The target is a bacterial DUF2479 domain-containing protein. Its site spans several strands and their adjoining loops, mixing hydrophobic side chains with threonines and charged residues.

Target sequence: MVDRIKLVQNDTGPQIRVVLSDQVTGNPIDLTGATVTLNFREVDGTTALFSRLAFINPEYAPSGIAYIEWEPGDLDVPAGDYEGEIEVVNATGARETIYEKLRFRVREEIA

Starting nanobody, numbered sequentially along the chain: QVQLQESGGGLVQAGGSLRLSCAASGSSISNYLAGWYRQAPGKQREFVAISLGSQTQYAGSVKGRFTISRDNAKNTVYLQMNSLEPEDTAVYYCNVQDGKNSYWGQGTQVTVSA

The predicted pose of the binder on its target:
């Protein structure tokens, strides 16, 4: 069961911690020298509303750990359900496919 | 389809500076992941710098010396390289990722003499 990460319109929090693993082996993906991008979109959409580079602490990169922080304006979207697709480009520039998606629920601000 | 052309490479003495340019054609790259990789003789290609919107990331070996930037009106990505060292000698490649495809330039040679 996958719970939705709860977000509020126009917020810049929370920071999202992700741990990326190879779905076949279960081993962490070594993120040393890699770039990790979150593509934020409507559920079953084909076009990202925005994309964000994840922060990677080099000490934890071999453990597949990355952090996503929102910029002002990112969550200026209608209330509803969204998903985040993770893309990894390794240290040599080759794209590695990430099968897993993050799921989000954005709600309106309550005055 | 995106086509990329690097320029600005050359020979420079240690401590010098160069500015690389990557001009894109075919489609706008303003919303795409764009960056620089380099390959020294006998080594694997390695990450140098990446840009997405206002965000940037750098390899530890170049942080503080290199700066990636964009000019979206010219559909161009830059790499300002300062305090160059002989170990920065490599062919530098521009790369753009549009979520489905990966595009590479042909590379520009940077040679840093002692």
């Amino acid at each position: 069961m996958v719970d939705r990460i709860k977000l509020v319109q126009n917020d810049t929090g929370p920071q999202i911690r992700v741990v990326l693993s190879d779905q076949v082996t279960g081993n962490p993906i070594d993120l040393t020298g890699a770039t990790v991008t979150l593509n934020f979109r409507e559920v079953d959409g084909t076009t990202a509303l925005f994309s964000r580079l994840a922060f990677i602490n080099p000490e934890y990169a071999p453990s597949g750990i990355a952090y996503i922080e929102w910029e002002p304006g990112d969550l200026d979207v209608p209330a509803g359900d969204y998903e985040g697709e993770i893309e990894v480009v390794n240290a040599t520039g080759a794209r590695e496919t990430i099968y897993e998606k993050l799921r989000f629920r954005v709600r309106e601000e309550i005055a | 389809q995106v086509q990329l052309q690097e320029s600005g490479g050359g020979l420079v003495q240690a401590g010098g500076s160069l500015r690389l340019s990557c001009a894109a054609s075919g489609s706008s790259i303003s919303n795409y992941l764009a960056g620089w990789y380099r390959q020294a003789p006998g080594k694997q290609r390695e990450f140098v710098a990446i840009s997405l919107g206002s965000q940037t990331q750098y390899a530890g070996s170049v942080k503080g010396r290199f700066t990636i930037s964009r000019d979206n009106a010219k559909n161009t990505v830059y790499l300002q390289m300062n305090s160059l060292e002989p170990e920065d000698t490599a062919v530098y490649y521009c790369n753009v990722q549009d979520g489905k495809n990966s595009y590479w330039g042909q590379g520009t040679q940077v040679t840093v003499s002692a």

At the outset, the binder's CDR2 lies against target Ser51 to Ala54, its framework covers target Ala91 to Gly93, and its CDR3 reaches target Val89 and Arg95. Structures and binding effects alike are predictions from modelled interfaces, not measurements. Each step modifies the baseline, the best design so far.

## Step 1: Position 55

Swapping glutamine 55 to arginine in CDR2 sends computed binding far down. The glutamine rests against target Arg52 and Leu53 and hydrogen-bonds to the latter's backbone. With the longer, charged arginine, the binder has no reliable placement, so contacts cannot explain the loss.

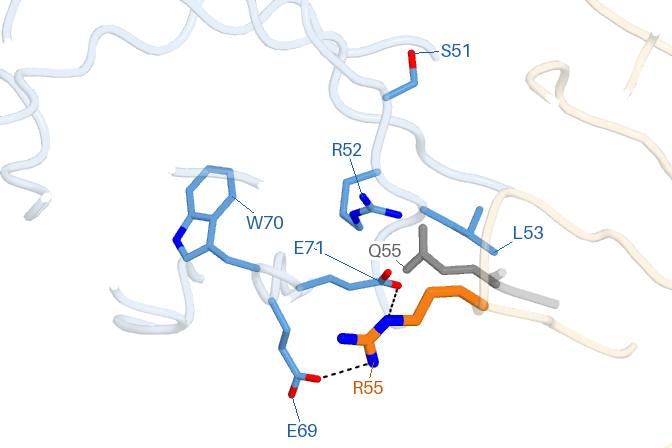
Glutamine 55 (old side chain, gray) to arginine (new, orange), with target Arg52, Leu53 and Glu71 (blue). Each close-up shows one of several predicted models, with close polar atoms joined by dashes; the description keeps to bonds found in a majority of the models.

## Step 2: Position 52

With leucine 52 to isoleucine in CDR2, computed binding drops sharply. The leucine lies along target Ser51, Arg52 and Leu53, while the variant finds no convincing pose. Both side chains are hydrophobic and equal in size, so shape probably matters here.

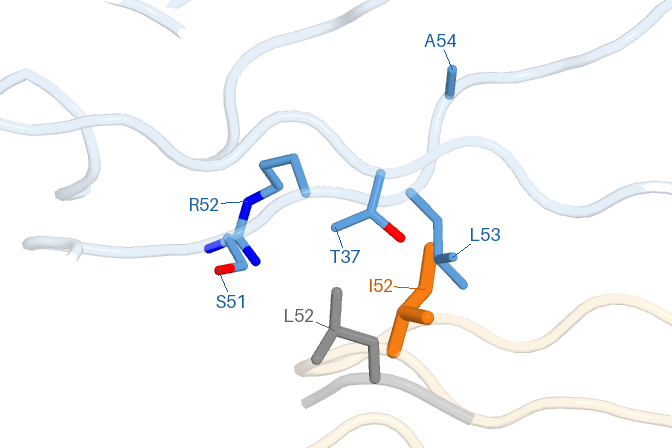
Leucine 52 to isoleucine, overlaid on the baseline pose beside target Ser51, Arg52 and Leu53.

## Step 3: Positions 50, 52 and 99

Together, isoleucine 50 to arginine, leucine 52 to alanine and glycine 99 to leucine take computed binding far down. In the baseline, binder Ile50 touches target Thr35, and the backbone of binder Gly99 hydrogen-bonds to target Arg95. The variant cannot be placed reliably, and no single swap can be blamed.

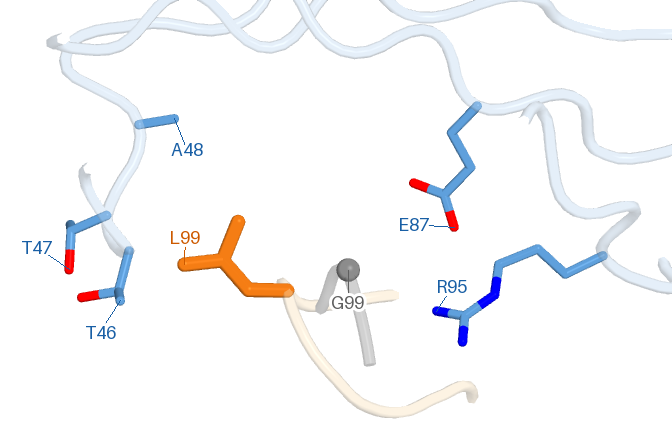
Glycine 99 to leucine, overlaid on the baseline pose near target Glu87 and Arg95.

## Step 4: Position 101

Changing asparagine 101 to leucine in CDR3 sends computed binding up, making this the baseline. The asparagine grazes target Arg95, and the leucine holds no lasting contact. The benefit may be indirect, since in the framework Tyr37 gains contact with target Ala91, and Phe47 with target Gly33.

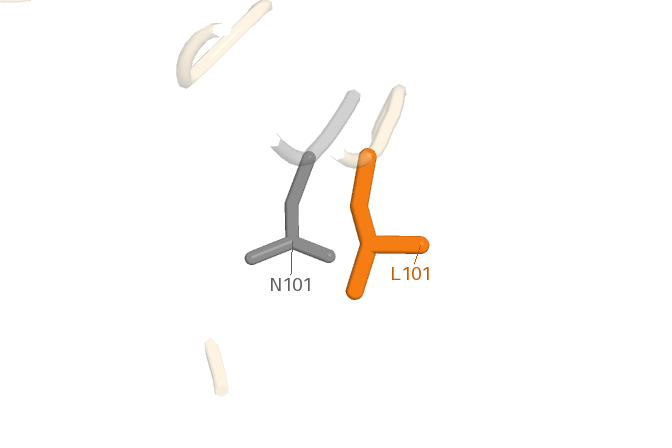
Asparagine 101 to leucine, with no target residue near enough to draw.

## Step 5: Position 33

For leucine 33 to isoleucine in CDR1, computed binding goes down. The side chain's contact moves from target Thr35 to Thr37. Binder Tyr37 also leaves target Ala91, and binder Gln97 loses its hydrogen bond to the backbone of target Gly93. Branching nearer the backbone may disturb the surrounding fit.

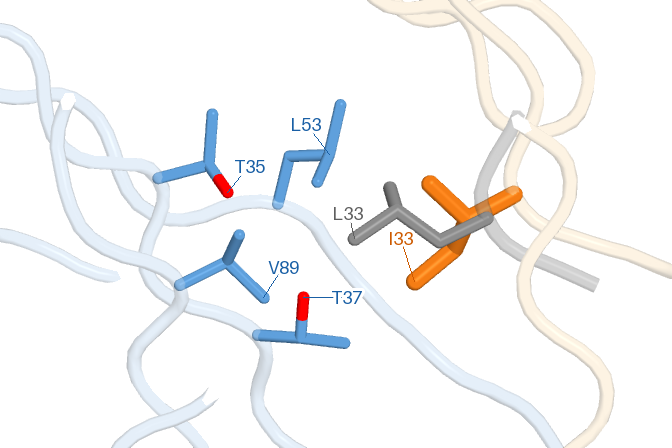
Leucine 33 to isoleucine, with target Thr35 and Thr37.

## Step 6: Positions 33, 52 and 57

Combining leucine 33 to phenylalanine, leucine 52 to phenylalanine and glutamine 57 to leucine drives computed binding far down. No dependable pose emerges. The rings may crowd the target's strands, and leucine cannot reproduce the glutamine's hydrogen bond to the backbone of target Ala54.

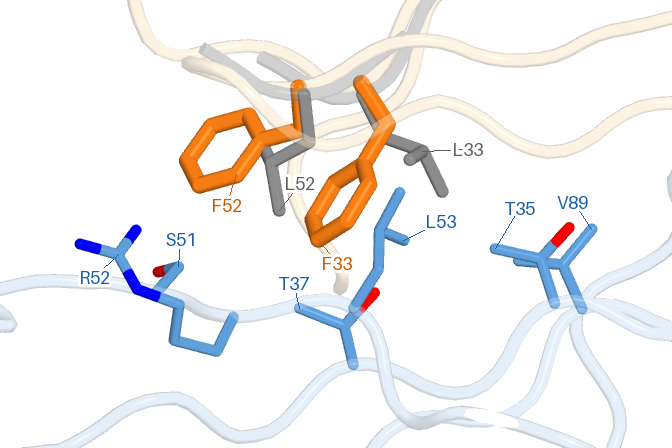
Leucines 33 and 52 to phenylalanine, overlaid on the baseline pose by target Thr35, Thr37 and Leu53.

## Step 7: Positions 33, 50 and 95

After leucine 33 to aspartate, isoleucine 50 to phenylalanine and asparagine 95 to lysine, computed binding falls steeply. The first two originally meet target Thr35, and the third skims target Gly93. The variant has no trustworthy pose, though aspartate could plausibly be repelled by target Glu87.

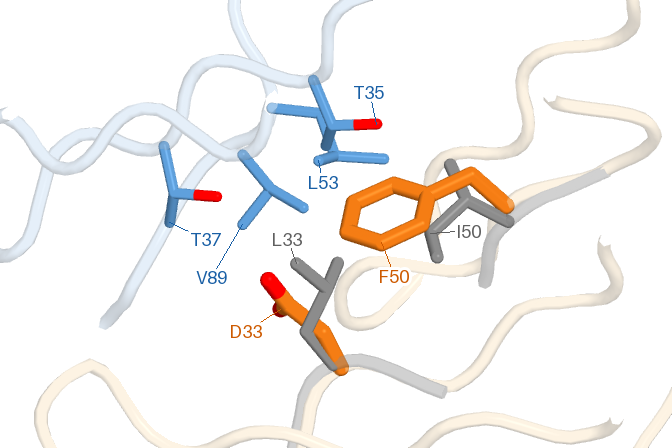
Leucine 33 to aspartate and isoleucine 50 to phenylalanine, overlaid on the baseline pose near target Thr35 and Leu53.

## Step 8: Position 56

Swapping threonine 56 to valine in CDR2 brings computed binding down. A methyl replaces a hydroxyl, but both residues only brush target Leu53, leaving the loss unexplained.

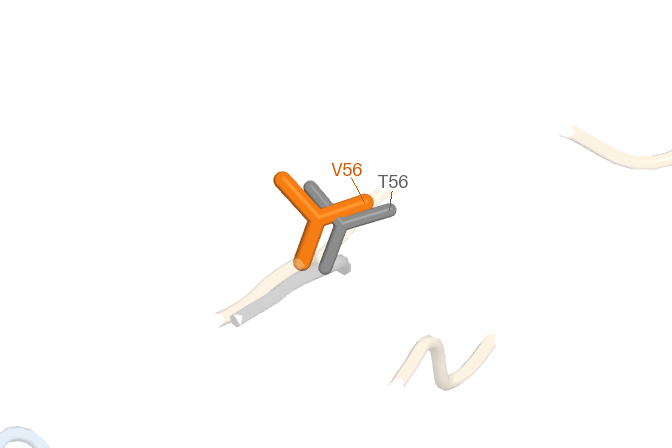
Threonine 56 to valine, with no target residue within drawing range.

## Step 9: Position 99

With glycine 99 to tyrosine in CDR3, computed binding goes down. The glycine's backbone hydrogen bond to target Arg95 gives way to glancing contacts with target Thr46, Glu87 and Arg95, so the ring seems to add little. Binder Asp98 takes over that bond and binder Ile50 reaches target Leu53, but binder Tyr37 loses target Ala91.

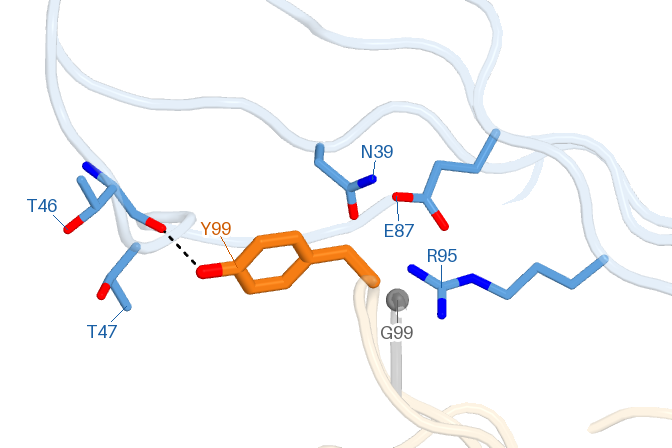
Glycine 99 to tyrosine, with target Thr46, Glu87 and Arg95.

## Step 10: Positions 33, 55 and 57

This step joins leucine 33 to tyrosine, glutamine 55 to phenylalanine and glutamine 57 to isoleucine, and computed binding goes far down. The binder's placement becomes uncertain. Neither new CDR2 side chain can hydrogen-bond to the target backbone as the glutamines do, which may contribute alongside the added bulk.

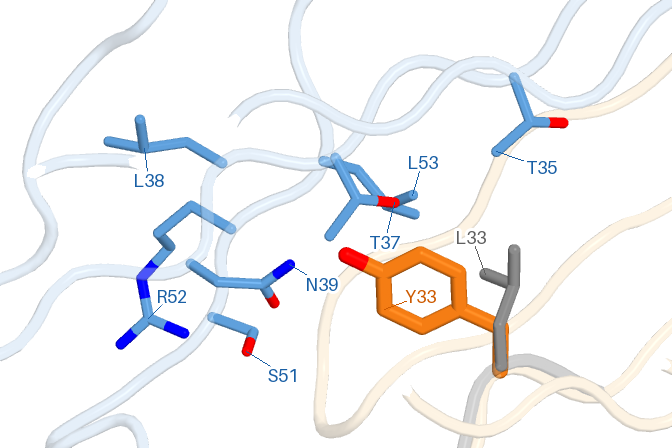
Leucine 33 to tyrosine, overlaid on the baseline pose among target Thr35, Thr37 and Leu53.

## Step 11: Positions 33, 57 and 97

Leucine 33 to proline, glutamine 57 to lysine and glutamine 97 to arginine together leave computed binding about level. The arginine keeps contact with target Val89 and adds a salt bridge to target Glu87. However, the proline only grazes target Thr37, and the lysine lacks the bond to target Ala54. Gains and losses may cancel.

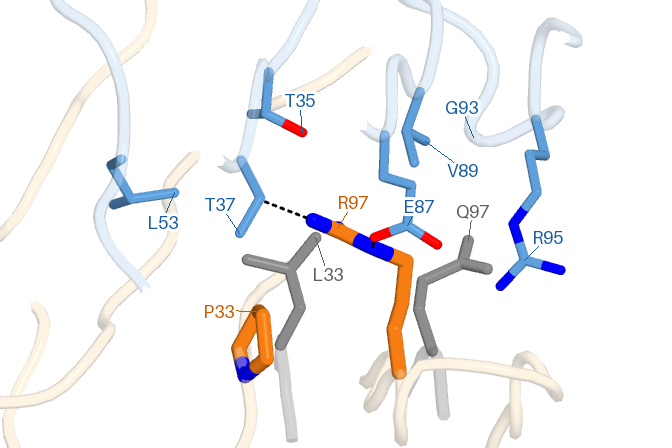
Glutamine 97 to arginine and leucine 33 to proline, with target Thr37, Glu87 and Val89.

## Step 12: Positions 50, 52 and 99

With isoleucine 50 to proline, leucine 52 to methionine and glycine 99 to proline, computed binding plunges. There is no credible pose to inspect. Proline restricts the backbone and removes its amide hydrogen, which could upset the contacts with target Thr35 and Arg95.

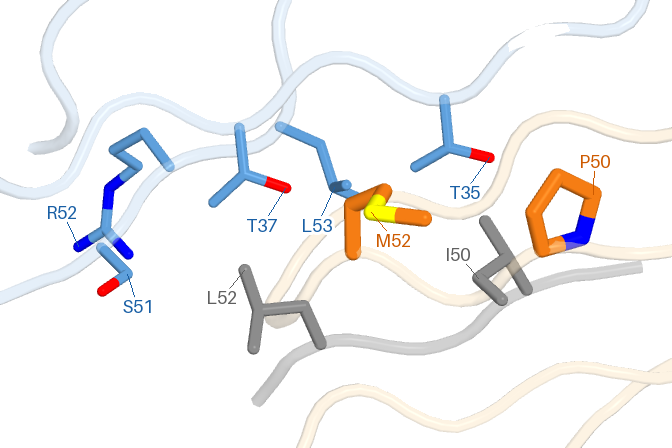
Leucine 52 to methionine and isoleucine 50 to proline, overlaid on the baseline pose beside target Thr35 and Leu53.

## Step 13: Positions 50, 55 and 97

Swapping isoleucine 50 to leucine, glutamine 55 to isoleucine and glutamine 97 to valine pushes computed binding far down. The glutamines hydrogen-bond to the target backbone at Leu53 and Gly93, which hydrocarbon side chains cannot do. Without a reliable pose, that explanation remains tentative.

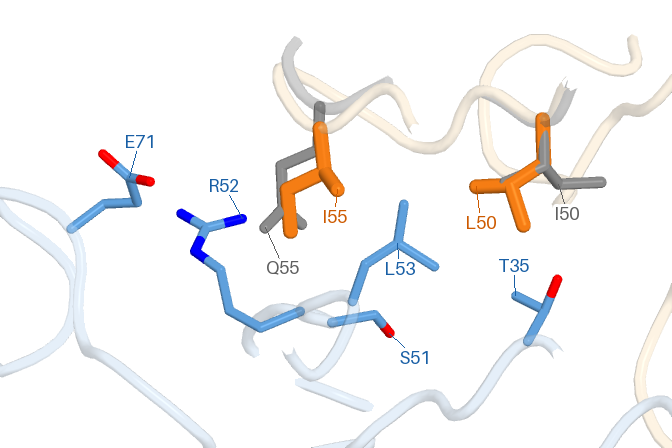
Glutamine 55 to isoleucine and isoleucine 50 to leucine, overlaid on the baseline pose near target Thr35, Arg52 and Leu53.

## Step 14: Position 102

For serine 102 to aspartate in CDR3, computed binding goes down sharply. The serine hardly meets target Gly93 and the variant's pose is uncertain, so contacts do not show why a negative charge here costs so much.

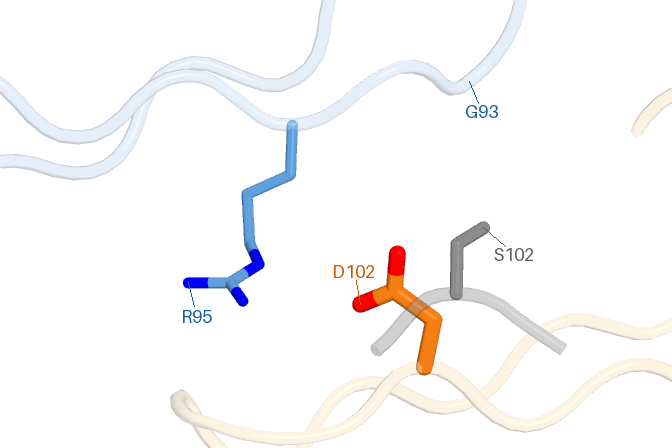
Serine 102 to aspartate, with target Gly93 and Arg95.

## Step 15: Position 33

Changing leucine 33 to lysine takes computed binding up, and the swap joins the baseline. In place of packing against target Thr35, the lysine hydrogen-bonds to target Thr37 and forms a salt bridge with target Glu87. A flexible, positively tipped chain seems to suit this polar patch. Meanwhile, binder Gln57 shifts its hydrogen bond from the backbone of target Ala54 to that of Ala34.

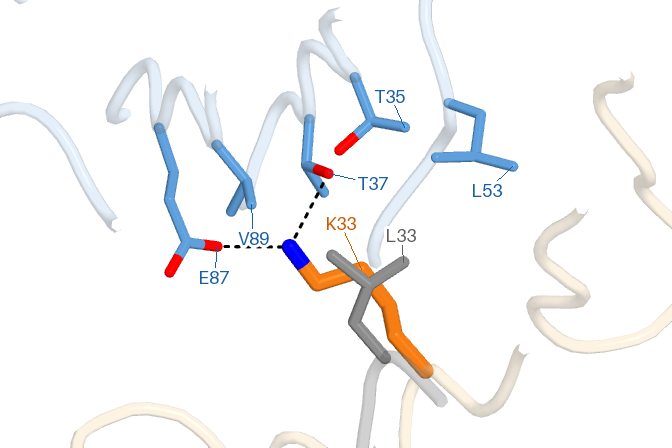
Leucine 33 to lysine, with target Thr35, Thr37 and Glu87.

## Step 16: Positions 50, 99 and 101

With isoleucine 50 to valine, glycine 99 to alanine and leucine 101 back to asparagine, computed binding goes up, and all three carry forward. The valine, like the baseline's isoleucine, touches target Thr35 and Leu53. The alanine loses the glycine's bond to target Arg95, but the backbones of binder Asp98 and Asn101 now engage that arginine. Binder Lys33 adds a hydrogen bond to target Thr35. The credit cannot be divided among the swaps.

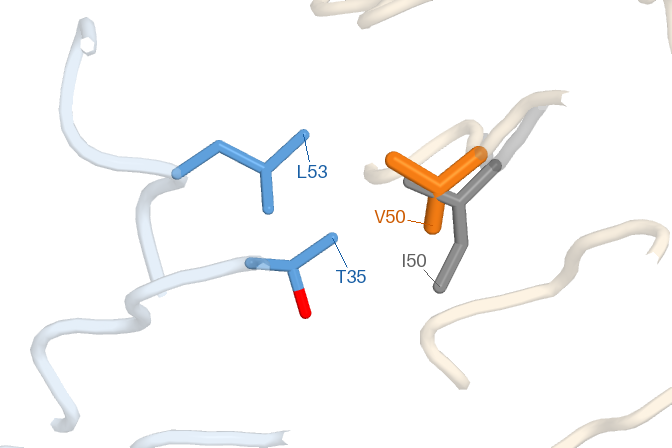
Isoleucine 50 to valine, with target Thr35 and Leu53.

## Step 17: Positions 32, 55 and 97

Together, tyrosine 32 to aspartate, glutamine 55 to arginine and glutamine 97 to methionine send computed binding up, giving a new baseline. The arginine keeps the bond to the backbone of target Leu53, adds one to that of Glu69, and forms a salt bridge with target Glu71. The methionine trades a hydrogen bond to target Arg95 for packing against target Val89. Binder position 32 has no stable contact either way, and binder Lys33 loses its bond to target Thr37.

The same arginine alone sharply lowers computed binding in step 1, so its effect appears to depend on the surrounding sequence.

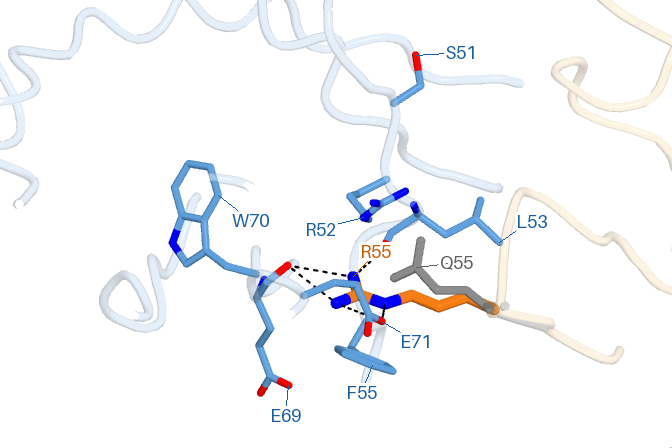
Glutamine 55 to arginine, with target Leu53, Glu69 and Glu71.

## What this target wants

The design from step 17 is the best overall, with computed binding far above the start.

Final sequence: QVQLQESGGGLVQAGGSLRLSCAASGSSISNDKAGWYRQAPGKQREFVAVSLGSRTQYAGSVKGRFTISRDNAKNTVYLQMNSLEPEDTAVYYCNVMDAKNSYWGQGTQVTVSA

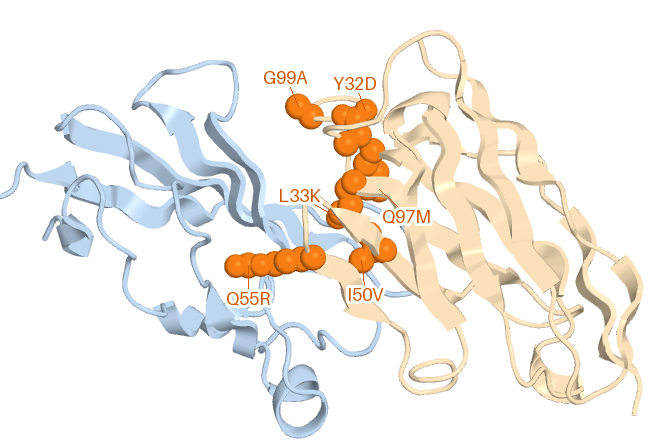
The final complex, with the target pale blue, the binder pale orange and side chains that differ from the start as orange spheres.

The predictions favor aliphatic side chains of modest size at the centre: valine or isoleucine at binder position 50 against target Thr35 and Leu53, and leucine at binder position 52 along target Ser51 to Leu53. Beside these, they favor positive charges that reach the target's glutamates. Binder Lys33, paired with target Glu87, is supported by a single swap. Binder Arg55 at target Glu71 and binder Met97 at target Val89 are supported only in combination.

The binder's unaltered framework residues Tyr37, Arg45, Phe47 and Trp104 hold the target loop from Ala91 to Gly93 through aromatic packing and hydrogen bonds. Further hydrogen bonds link binder Ser54 to target Glu71, binder Gln57 to the target backbone, and the CDR3 backbone to target Arg95.

In the binder, the predictions disfavor isoleucine at 33 or 52, valine at 56, tyrosine at 99 and aspartate at 102. They also disfavor the combinations that put aromatic rings at 33, 50 or 52, or hydrophobic side chains at 55 or 57.